# Minibinder mutations against ribose-5-phosphate isomerase

The target was ribose-5-phosphate isomerase.

Target sequence: MLTPASNSNLSIIFIGADHGGFHLKEKLKKWLKEFANEIVDCGAFDLDPTDDYPLFAAKVAQNVVSEKNSLGILLCRSGGGMTIAANKIKGIRAVEVFSEKTAAHAREHNHANVITLGADYLNFDETKIIIKAFINSVPSEDERHLRRIKQIEQLE

Starting binder sequence: MSPEERERKEELFEEFYERARARGLSEEAAERFVEYLRSLLYTQPLAKLREAAEAQLRRLVEKLRRQ

All complexes described here were modeled, and the binding outcomes drawn from them are predictions, not measurements.

## E to R at position 11, Y to R at 42 and T to P at 43

In a word, the prediction for this candidate was worse, and by far, than for the starting design, which served as the reference. Binder loop residue Y42 had rested against target I12, F14, E38 and E67 and hydrogen-bonded to E38. T43 had touched target N63, while E11 had no regular partner. The candidate could not be placed reliably on the target. A charge beside a hydrophobic patch or a loop stiffened by proline could have been responsible, but the mutations were not separated.

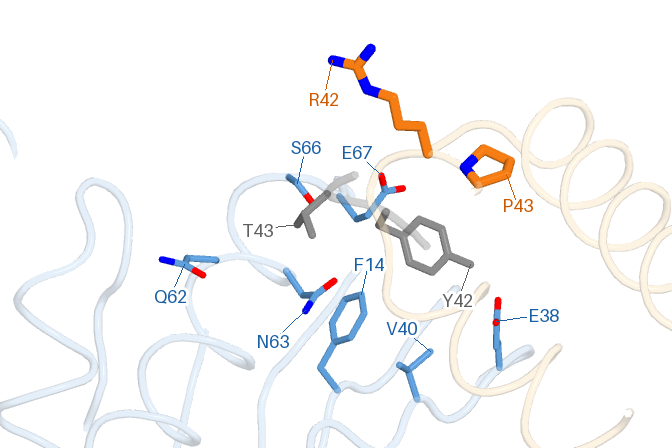
Y to R at 42 and T to P at 43, overlaid on the reference pose near target F14, E38 and N63, with old side chains gray, new ones orange and target residues blue. These views use one predicted model apiece and draw its polar contacts as dashes; the text counts only contacts that most of the models share.

## R to H at position 32

The predicted consequence of this mutation was weakened binding. R32, in the binder's second helix, had formed a salt bridge with target E26, close to the like-charged K29. H32 kept arginine's contact with target F45 and the hydrogen bond to its backbone, and added a hydrogen bond to D46. The salt bridge was gone, however, which suggested that the shorter, mostly neutral histidine could not make up for it.

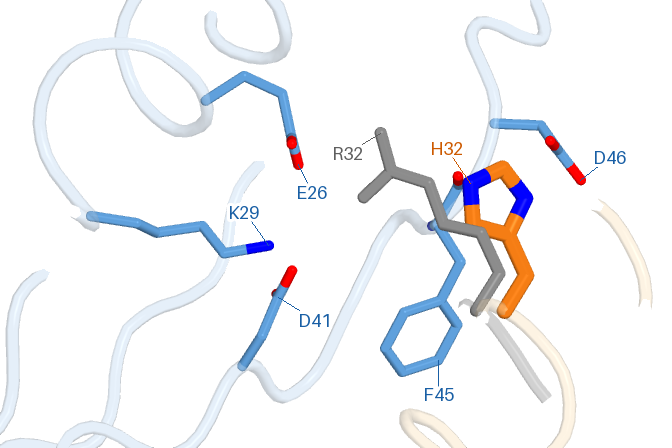
R to H at 32, with target E26, K29, F45 and D46.

## R to Q at position 23

This candidate's engagement with the target likely intensified, and it became the reference. Position 23, in the binder's first helix, made no lasting contact with the target as either residue. The mutation removed a positive charge, but the contacts did not explain the gain.

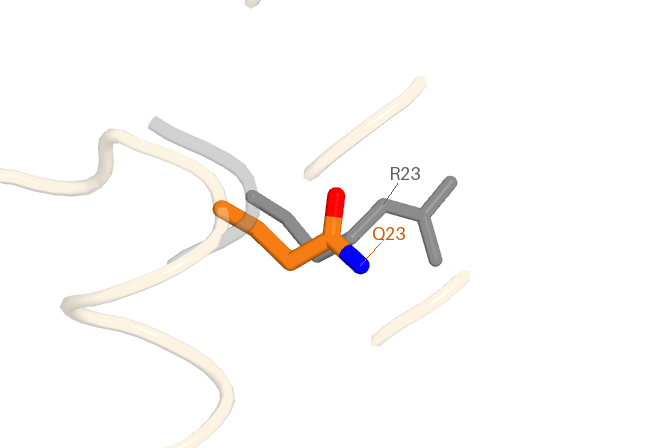
R to Q at 23, with no target residue near enough to draw.

## R to Q at position 32

Summed up briefly, the prediction for glutamine here was much worse than for the reference. Binder R32 had paired with target E26 and hydrogen-bonded to the backbone of F45, whereas Q32 gave no dependable model of the complex. Glutamine can donate hydrogen bonds but is shorter and uncharged, so this single mutation again pointed to arginine's reach and charge.

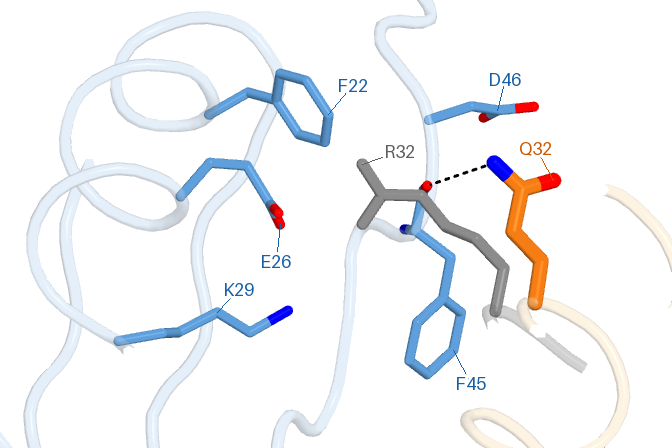
R to Q at 32, with target E26, K29 and F45.

## R to V at position 32 and S to N at 39

The modeled consequence of this pair was greatly weakened binding. The candidate's placement was too uncertain for contacts to be read. Valine could not have reproduced the salt bridge from binder R32 to target E26. S39, further along the same helix, had sat against target C42 with a backbone hydrogen bond to N63. Asparagine may have crowded that spot, though it was never tested alone.

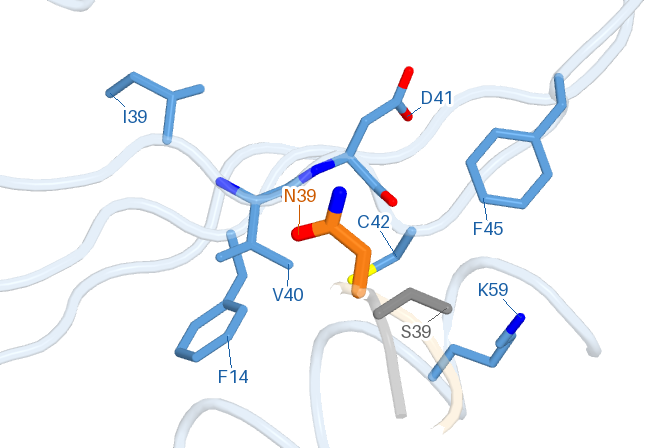
S to N at 39, overlaid on the reference pose near target V40, C42, F45 and K59.

## F to L at position 13 and Y to F at 42

Engagement with the target likely grew stronger in this candidate, which became the reference with both mutations. Binder position 13 had no consistent target contact before or after. F42 gave up tyrosine's contact and hydrogen bond with target E38, stayed against I12, F14 and E67, and picked up V40. A plain aromatic ring plausibly suited these mostly hydrophobic strand residues, although L13 may have contributed.

The gain came despite two changes around target E38: binder R38 lost its salt bridge to it, and the like-charged binder E10 came close.

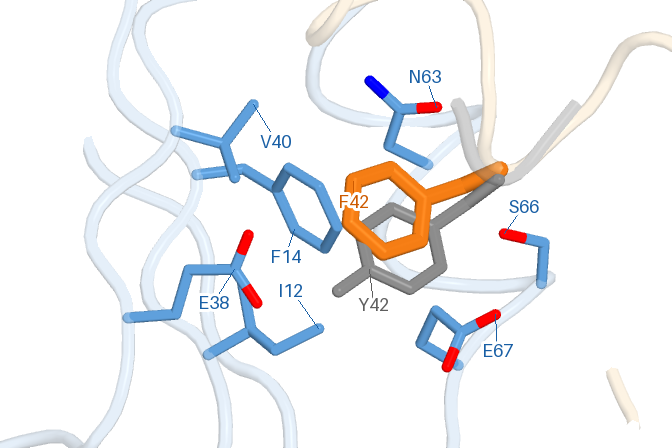
Y to F at 42, with target I12, F14, E38, V40 and E67.

## R to K at position 32, F to M at 42 and T to L at 43

In short, this candidate was predicted to be far worse than the reference. It yielded no trustworthy complex. In the reference, binder R32 reached target E26 and F45, F42 covered the hydrophobic patch, and T43 lay against Q62. Lysine kept the charge without arginine's flat, hydrogen-bonding tip, methionine lacked the ring, and leucine was bulkier than threonine. Any of these could have mattered.

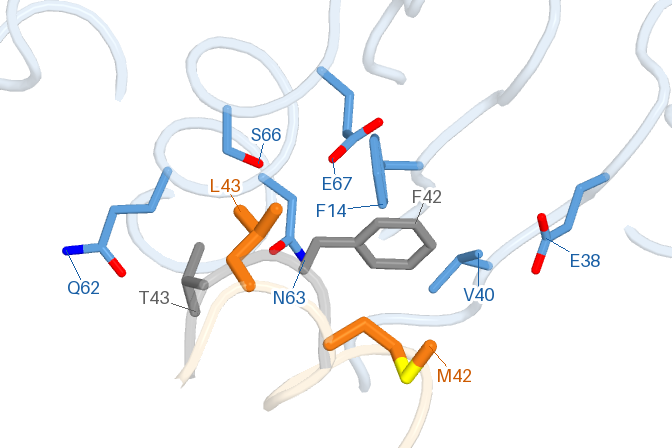
F to M at 42 and T to L at 43, overlaid on the reference pose near target F14, V40, Q62 and N63.

## F to M at position 16, L to M at 41 and K to E at 48

The computed consequence of these mutations was strengthened binding, and all were carried into the new reference. They lay in the binder's first, second and third helices, respectively, and none held a contact with the target before or after. An effect on the binder's own packing or overall charge was possible, but the interface contacts offered no explanation.

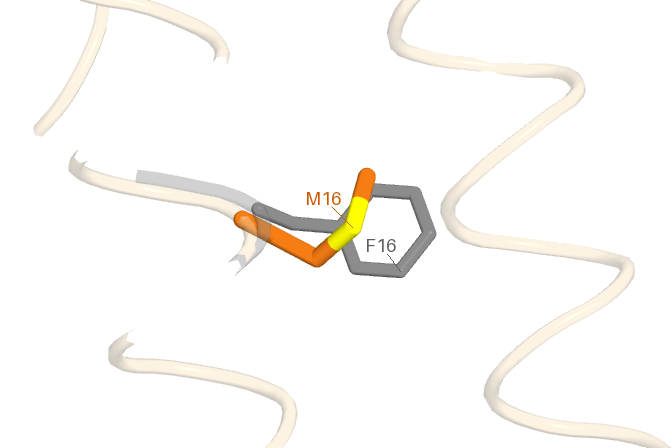
F to M at 16, with no target residue within drawing range.

## L to Y at position 40

This candidate's engagement with the target likely faded sharply. L40, in the binder's second helix, had only grazed target K59, yet with Y40 the binder found no convincing placement. The large, hydroxyl-tipped ring may have fitted poorly there, against either the target or the binder's own helices.

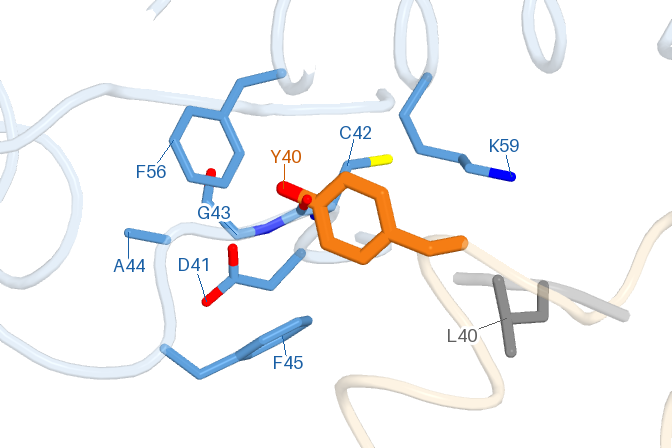
L to Y at 40, overlaid on the reference pose near target C42, F45, F56 and K59.

## R to Y at position 32 and E to D at 35

One word for this pair's predicted outcome was worse. Binder Y32 lay against target E26 and F45 and hydrogen-bonded to E26, replacing arginine's salt bridge with a neutral interaction. Binder E35 had formed a salt bridge with target K29. The shorter D35 lost it while remaining against F45 and near the like-charged D41. Losing the charge pairs with this target helix probably hurt, though the cost could not be divided between them.

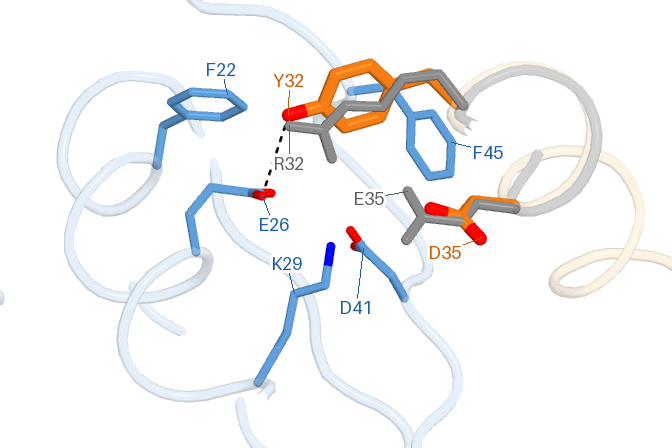
R to Y at 32 and E to D at 35, with target E26, K29, D41 and F45.

## R to V at position 32 and F to M at 42

The expected consequence of these mutations was much weaker binding than the reference. No reliable arrangement of the complex emerged. The candidate lacked both the binder arginine that had paired with target E26 and the ring that had covered I12, F14 and V40. Each substitution had appeared in an earlier poorly rated combination, but neither was isolated.

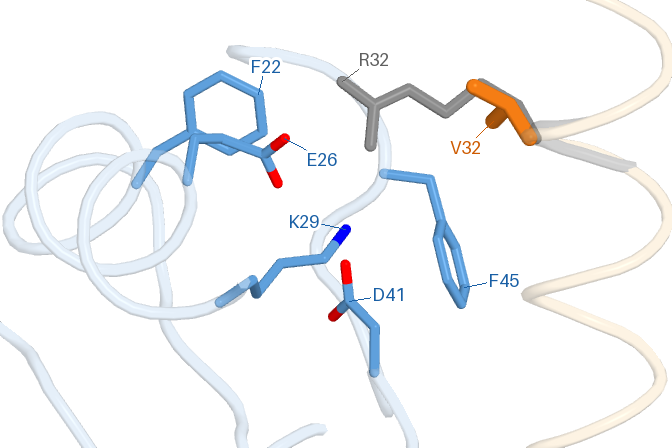
R to V at 32, overlaid on the reference pose near target E26, K29 and F45.

## M to L at position 41, F to Y at 42 and E to K at 48

With these starting residues restored, engagement with the target likely fell a long way below the reference. Binder positions 41 and 48 still had no stable target contacts. Y42 kept phenylalanine's contacts with target I12, F14, V40 and E67 and regained the hydrogen bond to E38, while binder T43 gained contact with N63. These additions did not account for the drop. The result fitted a preference for F42, but M41 and E48 could equally have been helping indirectly.

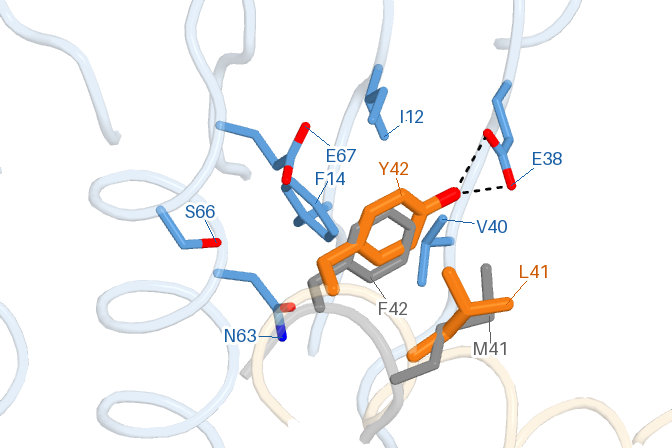
F to Y at 42 and M to L at 41, with target I12, F14, E38, V40 and E67.

## R to K at position 32, E to F at 35 and Y to F at 36

Put simply, the prediction for this candidate was far worse. Binder K32 formed its salt bridge with target D46 instead of E26, and F35 could not keep glutamate's bridge to K29. Positions 32, 35 and 36 all still touched target F45, with F36 making the same contact as Y36. Hydrophobic contact and a relocated salt bridge apparently did not replace the original charge pairs.

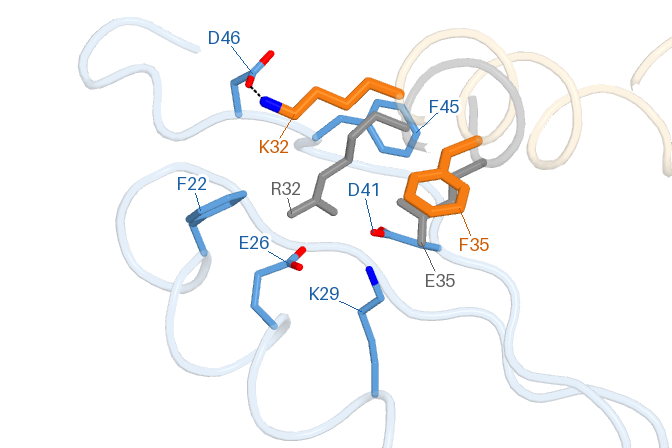
R to K at 32 and E to F at 35, with target E26, K29, F45 and D46.

## T to H at position 43

The predicted consequence of histidine in this binder loop position was weakened binding. H43 kept threonine's contact with target Q62 and added hydrogen bonds to Q62 and N63. Elsewhere, however, binder R32 lost its salt bridge with target E26. The larger side chain may have shifted the binder, buying local hydrogen bonds at the expense of a more valuable interaction.

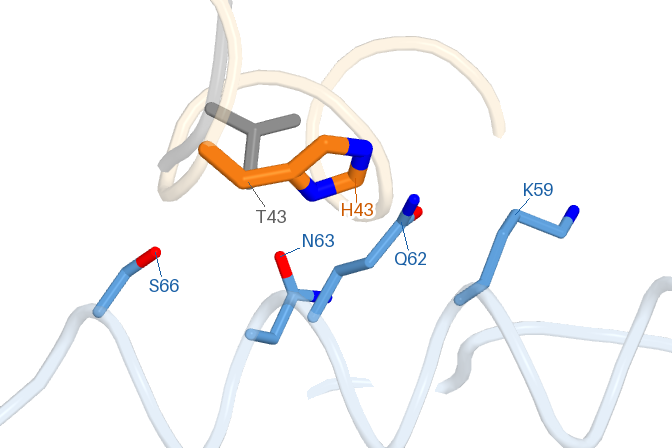
T to H at 43, with target K59, Q62, N63 and S66.

## F to H at position 42

This candidate's engagement with the target likely dropped steeply. Binder H42 still touched target F14 and E67, and it gained a hydrogen bond to E67 and a backbone hydrogen bond to S66. Binder T43 also gained contact with N63. Phenylalanine's contacts with target I12 and V40 were lost, though, suggesting that covering the hydrophobic patch mattered more than polar bonds at its edge.

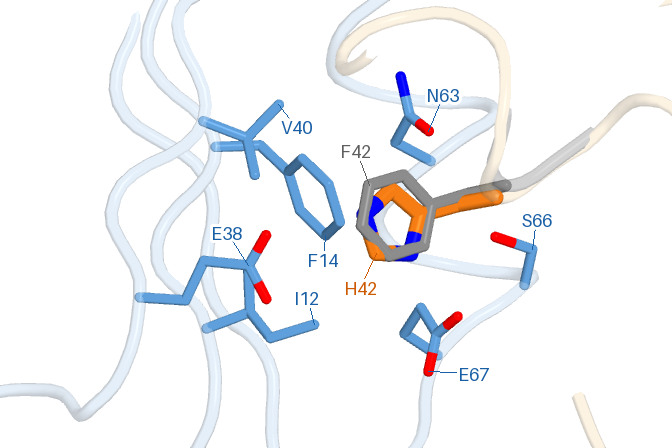
F to H at 42, with target I12, F14, V40, S66 and E67.

## L to F at position 40

In a word, the modeled outcome of this mutation was worse. Binder F40 pressed against target K59, which leucine had only brushed, and binder S39 gained a hydrogen bond to K59. The added contacts did not explain the decline. Together with the larger drop for tyrosine, it suggested that an aromatic ring fitted this position poorly.

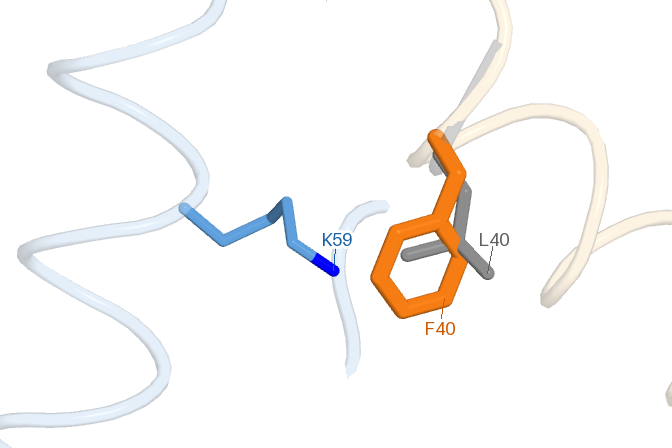
L to F at 40, with target K59.

## The resulting design

The best design was the reference obtained with M16, M41 and E48, which also carried L13, Q23 and F42. It was predicted to bind far better than the start, with a confidently modeled interface. Of its mutated residues, only F42 consistently touched the target.

Final sequence: MSPEERERKEELLEEMYERARAQGLSEEAAERFVEYLRSLMFTQPLAELREAAEAQLRRLVEKLRRQ

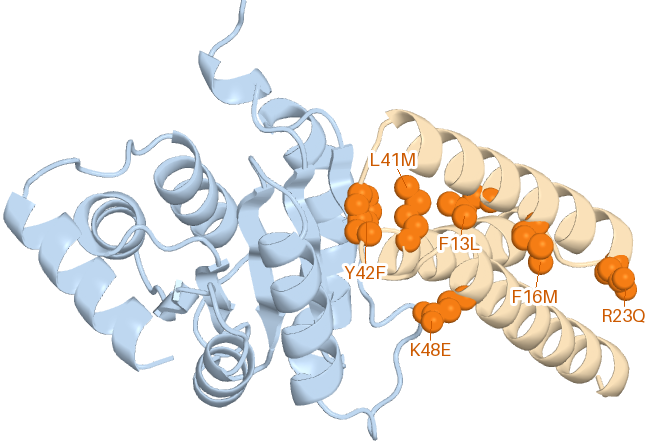
The whole final complex, with the target pale blue, the binder pale orange and side chains that differ from the start as orange spheres.

## What the predictions favored for this target

The predictions favored a hydrophobic ring at binder position 42, preferably phenylalanine, over target I12, F14 and V40. They also favored long, charged side chains facing the target helix: R32 for E26 and E35 for K29. Every candidate that replaced R32 did worse, while the evidence for E35 came only from combined mutations. Both residues joined Y36 around target F45.

The favored design kept small polar residues at binder position 39, against target C42 and N63, and at 43, against Q62. Binder R6 and R38 both formed salt bridges with target E38 in the final model, though neither was varied.

The predictions argued against aromatic residues at binder position 40, histidine at 42 or 43, and hydrogen bonds gained at the expense of the E26 salt bridge or the hydrophobic patch. They also favored some mutations away from the interface, most clearly Q23, for reasons the contacts did not reveal.